# Shaping a minibinder against a Nocardiopsis DUF5753 protein

A tyrosine sits just behind the N-terminus of our target, a DUF5753 domain-containing protein from Nocardiopsis. It belongs to a site that also takes in an arginine-bearing helix and the edges of two strands.

Target sequence: MYLQTEAYSRAVIRYGAPWLSANELAERAQHRARRAQQMAKALSPVIWLVVDQSLLMRRYGSAQVQLEQLEYVVDLVEKERVNLLVVPVDEPRHAGNNGPFRVITSADQPEVVYVESAHQGQIITATNDVGRYRMWFAALQGVAWGPDETLRTIRNEMKRINGD

Starting binder, 70 residues: MEKSFDEEITAEVDDAEEFDDAIFDAIEEWEDDKGDGPFLLRIILPDGSVLTIEFKNGKPVVLFIFEQPN

Nothing here has been made or assayed, so every structure and binding effect is a prediction.

The binder's first helix lies against target Y2, R35 and R102. Its fourth strand slots between the target strands, hydrogen-bonding to V46, W48, V50 and D52 on one side and F101, V103 and T105 on the other. Mutations are always in the binder, and each mutant is compared with the reference, the best design so far.

## D21P

Q: What is the verdict on D21P?

A: Strongly detrimental to predicted binding. D21, in the binder's first helix, hydrogen-bonds to target Y2 and H31 and forms a salt bridge with target R35. Proline only rests against R35. Losing those polar links probably hurts, and proline may also distort the helix. The starting design remains the reference.

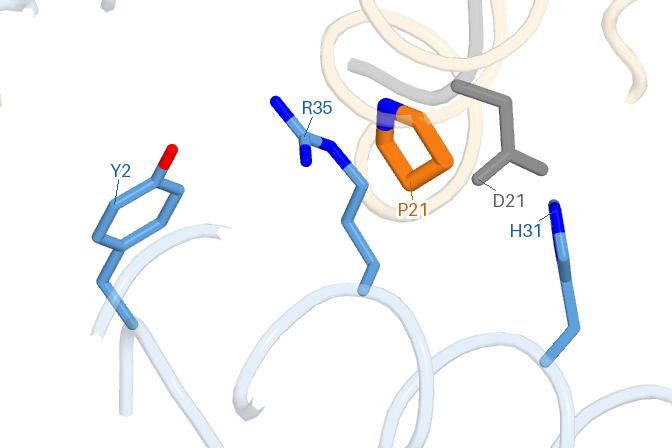
D21P beside target Y2, H31 and R35, with the old side chain gray, the new one orange and target residues blue. Here and below, any dashes link polar atoms that lie close in one sampled model; the discussion ignores those that don't recur across predictions.

## V61H

Q: So if I introduce V61H, does predicted binding go down?

A: Yes, it drops, so V61 stays. This valine in the binder's fourth strand nestles against target P45 and S106. Histidine keeps the backbone pairing with target V46 but loses both side-chain contacts, suggesting that a compact, strand-friendly residue fits better.

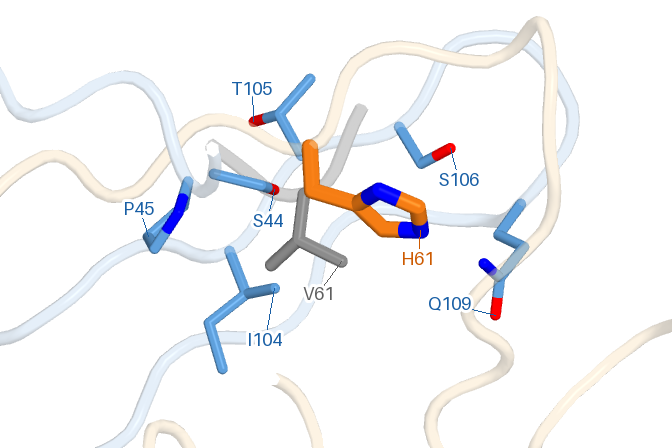
V61H among target S44, P45, I104, T105, S106 and Q109.

## D14N+P46Y+F66L

Q: D14N+P46Y+F66L: keep or toss?

A: Either, since predicted binding is about the same, and the reference stands. Binder loop positions 14 and 46 only graze the target in this mutant. F66, on the fourth strand, fills a largely nonpolar pocket. Leucine there still reaches target V50, G96, P100, F101 and L140, though not D52, H94 or G99. A smaller hydrophobic side chain appears sufficient.

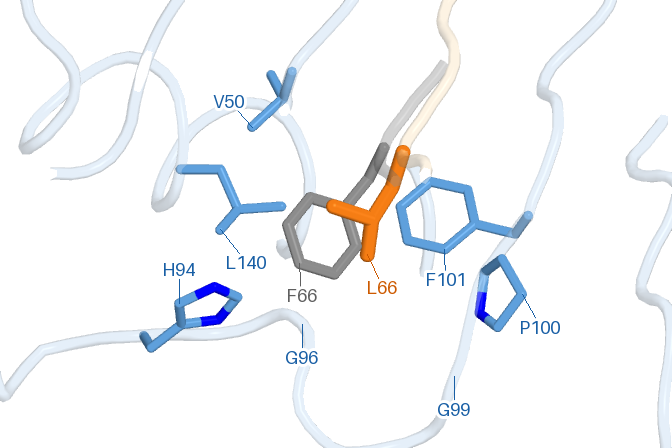
F66L with target V50, H94, G96, G99, P100, F101 and L140.

## Q68N

Q: Imagine a binder that differs from the reference only by Q68N. How does its predicted affinity compare?

A: It is comparable, and we stay with Q68. In the binder's tail, glutamine lies against target G99 and P100, while the shorter asparagine meets target D52. Trading one light contact for another seems to cost little.

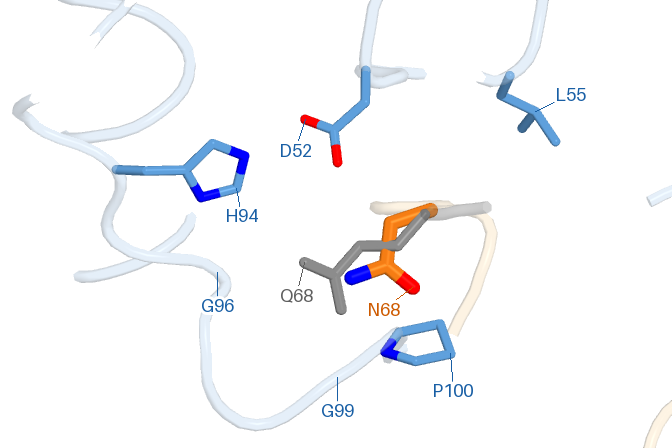
Q68N near target D52, L55, H94, G96, G99 and P100.

## D20E+D25Q+F66D

Q: What is the verdict on D20E+D25Q+F66D?

A: Strongly detrimental in the prediction, and rejected. The mutant has no reliable placement, so we reason from the reference. There, binder D20 and D25 in the first helix form salt bridges with target R102 and R35, respectively. Burying aspartate in F66's nonpolar pocket is a plausible culprit, but the mutations are not separated.

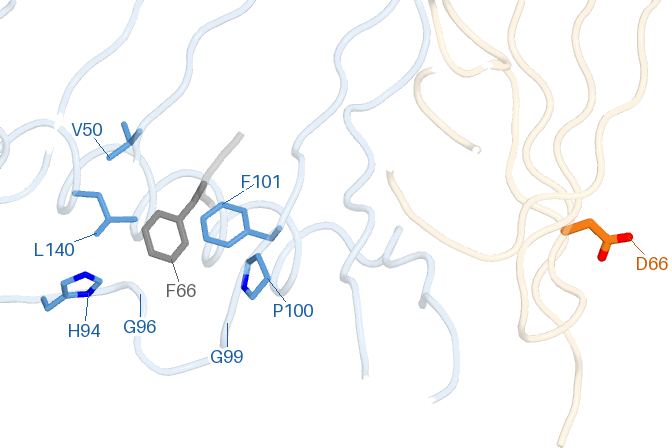
F66D overlaid on the reference pose, with target V50, H94, G96, G99, P100, F101 and L140.

## D20N

Q: If I introduce D20N, does predicted binding go down?

A: No, it holds steady, and the reference is unchanged. Binder D20 pairs with target R102 and hydrogen-bonds to the backbone of target M1. Asparagine gives up both interactions but hydrogen-bonds to target Y2 and R102, which apparently compensates.

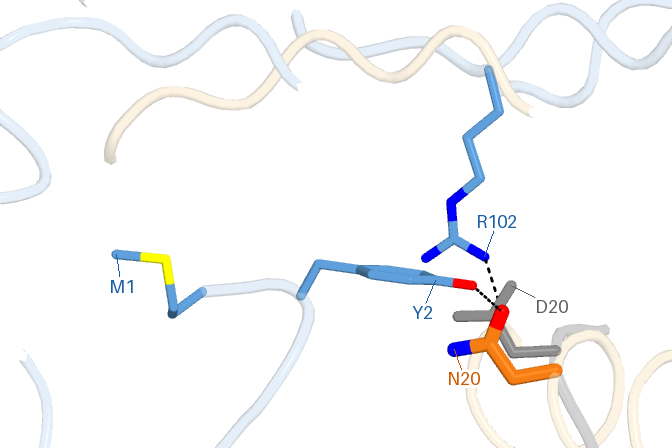
D20N beside target M1, Y2 and R102.

## I65K

Q: I65K: keep or toss?

A: Toss, because predicted binding worsens sharply. I65, midway along the binder's fourth strand, sits against target M1, L49 and R102. The lysine mutant cannot be placed with confidence. A positive charge in this nonpolar spot, next to an arginine, is probably hard to accommodate.

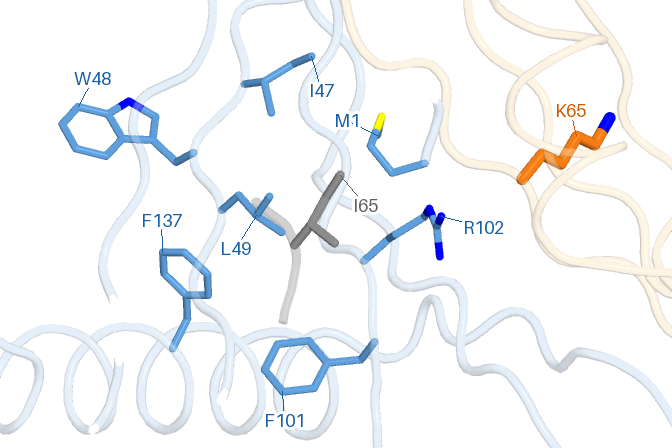
I65K overlaid on the reference pose, with target M1, I47, W48, L49, F101, R102 and F137.

## A16F

Q: Suppose the only difference from the reference is A16F. How does predicted affinity compare?

A: It is higher, and this mutant becomes the reference. Alanine, at the start of the binder's first helix, touches only target E116. Phenylalanine keeps that contact and extends to target P100, F101, R102, Y114 and V115. The ring likely fills space that a methyl group leaves empty.

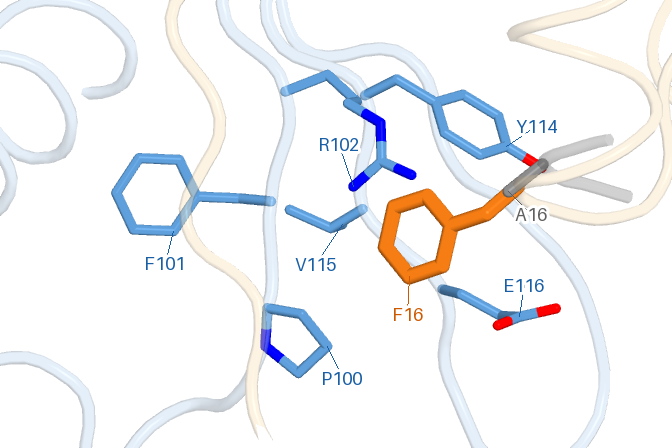
A16F among target P100, F101, R102, Y114, V115 and E116.

## S49T+V62I+F64R

Q: And the verdict on S49T+V62I+F64R?

A: Beneficial to predicted binding, so all three join A16F in the reference. On the binder's fourth strand, F64 lies against target W48, V103 and F137. Arginine keeps the F137 contact and adds a hydrogen bond to target T105 and a salt bridge with target E111, despite the like charge of nearby target R134.

Binder I62 keeps its backbone pairing but loses valine's contact with target V46. Binder T49, on the third strand, just brushes target I123. The arginine's polar links are an appealing explanation, but no mutant isolates them.

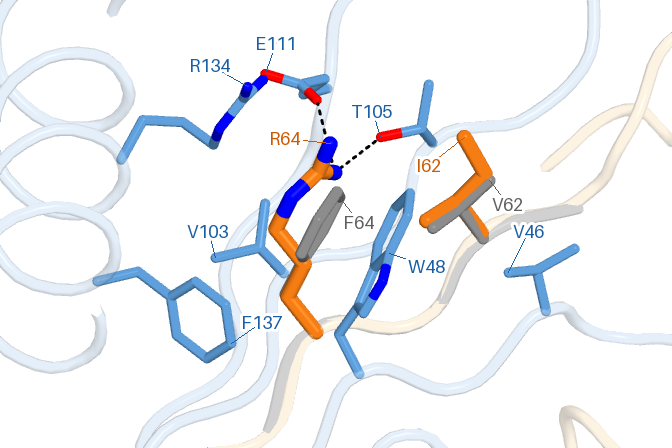
F64R+V62I with target V46, W48, V103, T105, E111, R134 and F137.

## D21G+E28A+E31P

Q: So if I introduce D21G+E28A+E31P, does predicted binding go down?

A: Yes, steeply, and we discard the mutant, which finds no dependable pose. Binder E28 and E31 hardly reach the target, but glycine removes D21's side-chain links to target Y2, H31 and R35. Glycine and proline may also destabilize the first helix, so blame could be shared.

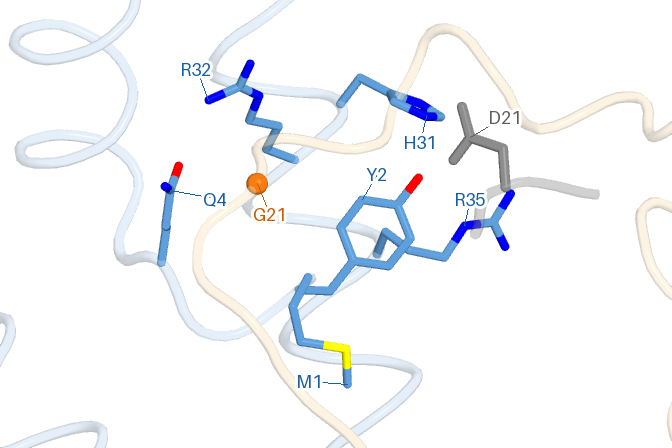
D21G overlaid on the reference pose, with target M1, Y2, Q4, H31, R32 and R35.

## D47N

Q: D47N: keep or toss?

A: Toss, as predicted binding worsens. D47, in a binder loop, only skims target Q120, and asparagine makes no lasting contact. Small shifts elsewhere run both ways, so the contacts do not explain this result.

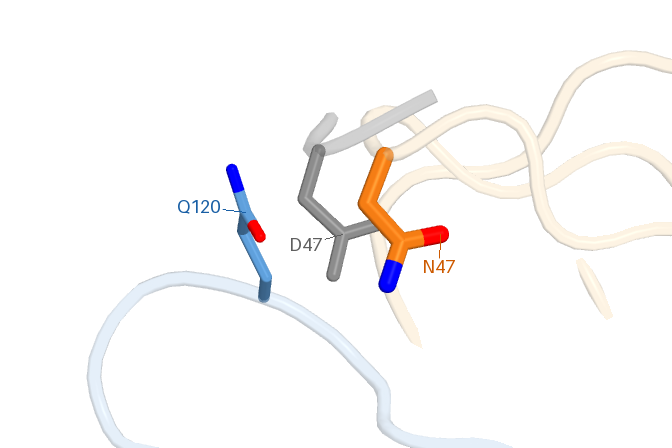
D47N near target Q120.

## D15N+F19L+E31D

Q: Picture the reference with D15N+F19L+E31D. How does predicted affinity compare?

A: It is lower, so the reference stands. Binder D15, just before the first helix, makes a backbone-mediated hydrogen bond with target Y114 that disappears in the mutant. Within the helix, F19 contacts target R102 and Y114, while leucine reaches only Y114. Position 31 loses a faint touch on target S44. A looser fit at the helix's start may be responsible, though no single mutation can be blamed.

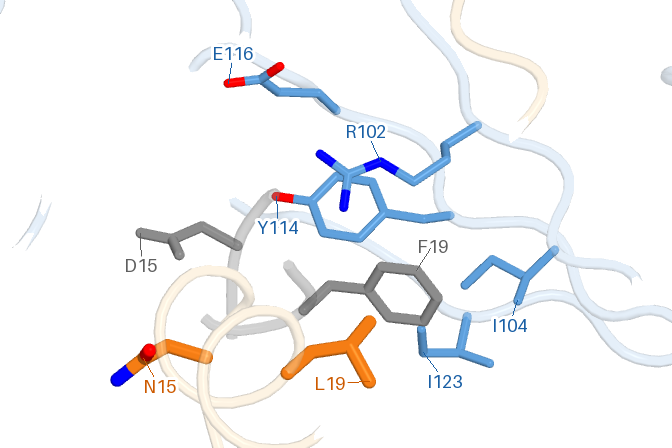
F19L+D15N with target R102, I104, Y114, E116 and I123.

## D25Q+P46Y+I65M

Q: What is the verdict on D25Q+P46Y+I65M?

A: Neutral for predicted binding, and none is carried forward. Binder Q25 gives up the salt bridge with target R35, and binder Y46 loses a marginal contact with target Q120. Binder M65 no longer touches target L49, but keeps the strand pairing and the contact with target R102. Unlike lysine, methionine is uncharged and hydrophobic, which may be why it is tolerated.

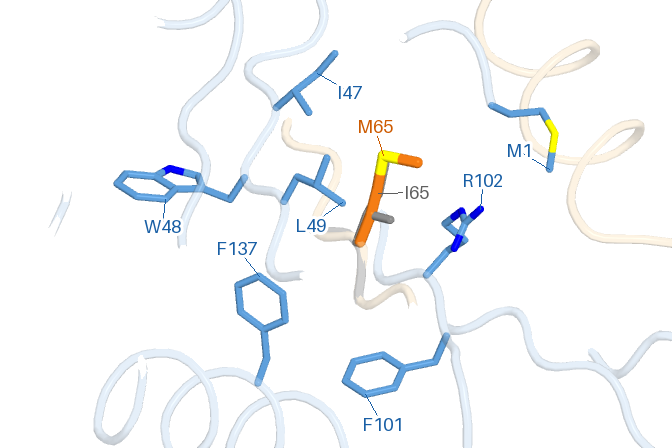
I65M with target M1, I47, W48, L49, F101, R102 and F137.

## F19D+L51I+F66W

Q: If I introduce F19D+L51I+F66W, does predicted binding go down?

A: Yes, it falls a long way, with no trustworthy pose, and the reference stays. Aspartate removes the binder ring that lies against target R102 and Y114. Isoleucine reshapes a third-strand side chain facing target V112 and I123. Tryptophan may be too large for F66's pocket. Any of these could contribute.

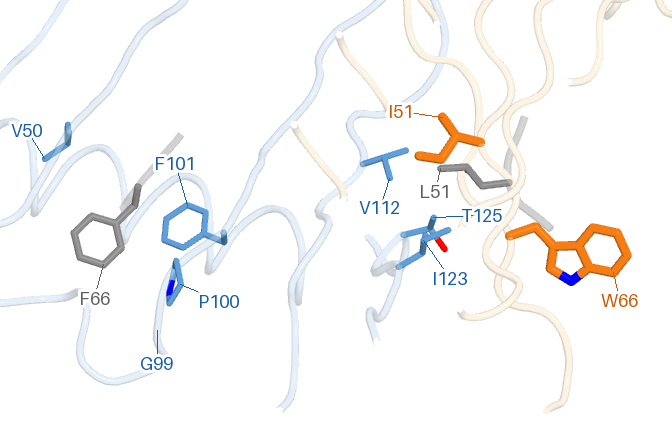
F66W+L51I overlaid on the reference pose, with target V50, G99, P100, F101, V112, I123 and T125.

## E17V+D21T+D47S

Q: E17V+D21T+D47S: keep or toss?

A: Toss, since predicted binding is far weaker. In the first helix, valine loses E17's salt bridge with target R32. Threonine at 21 still hydrogen-bonds to target H31, but loses target Y2 and the R35 salt bridge. Binder S47 has no steady contact. Removing two acids opposite the target's arginines is a likely cause, although the loop mutation may add to it.

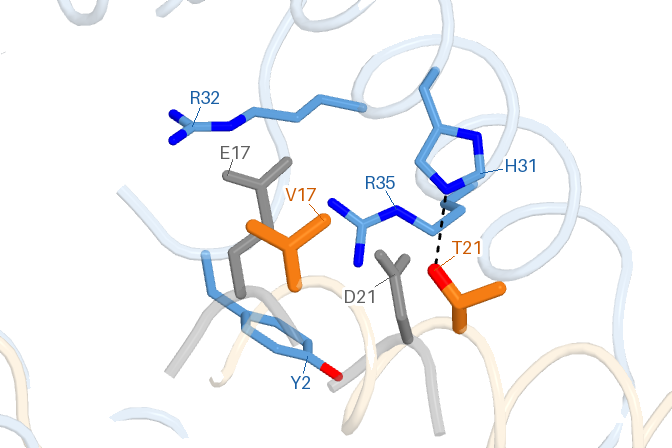
D21T+E17V with target Y2, H31, R32 and R35.

## F16Y+D21P+P46M

Q: Imagine the reference with F16Y+D21P+P46M. How does predicted affinity compare?

A: It is much lower, and the mutant, whose placement is uncertain, is dropped. Tyrosine adds a hydroxyl to the binder's well-surrounded F16 ring, while P46 has little target contact to lose. D21P is very damaging alone in the starting design and could account for this result, so we learn little about tyrosine.

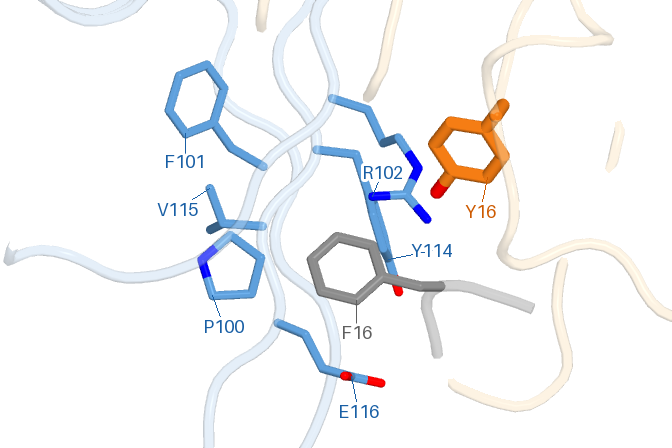
F16Y overlaid on the reference pose, with target P100, F101, R102, Y114, V115 and E116.

## What this target wants

The best design carries A16F+S49T+V62I+F64R. It is predicted to bind better than the start, and its interface is modelled with confidence.

Final sequence: MEKSFDEEITAEVDDFEEFDDAIFDAIEEWEDDKGDGPFLLRIILPDGTVLTIEFKNGKPVILRIFEQPN

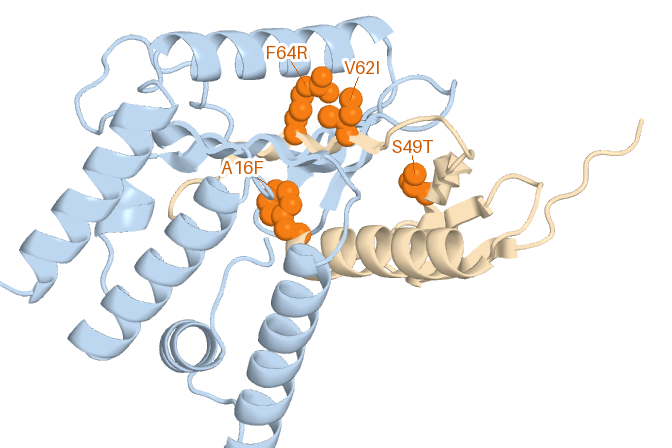
The whole final complex, with the target pale blue, the binder pale orange and side chains that differ from the start as orange spheres.

The predictions favor a binder strand, positions 61 to 67, paired with target strands on both sides. Along it they favor compact valine over histidine at 61, an uncharged hydrophobic residue at 65, and phenylalanine or leucine at 66. Arginine at 64, reaching target E111, is part of a favorable combination. Lysine at 65 is one to avoid, and aspartate and tryptophan at 66 are suspect, though seen only alongside other mutations.

On the binder's helix, the predictions favor phenylalanine at 16 and probably 19, against target R102 and Y114. They also favor aspartate at 21, facing target Y2, H31 and R35, since every mutant that replaces it fares far worse. Glutamate at 17, opposite target R32, may help too, while proline and glycine look risky in this helix.

Binder positions 20, 25, 46 and 68 appear more forgiving, but D47 is best left alone despite its slight contact.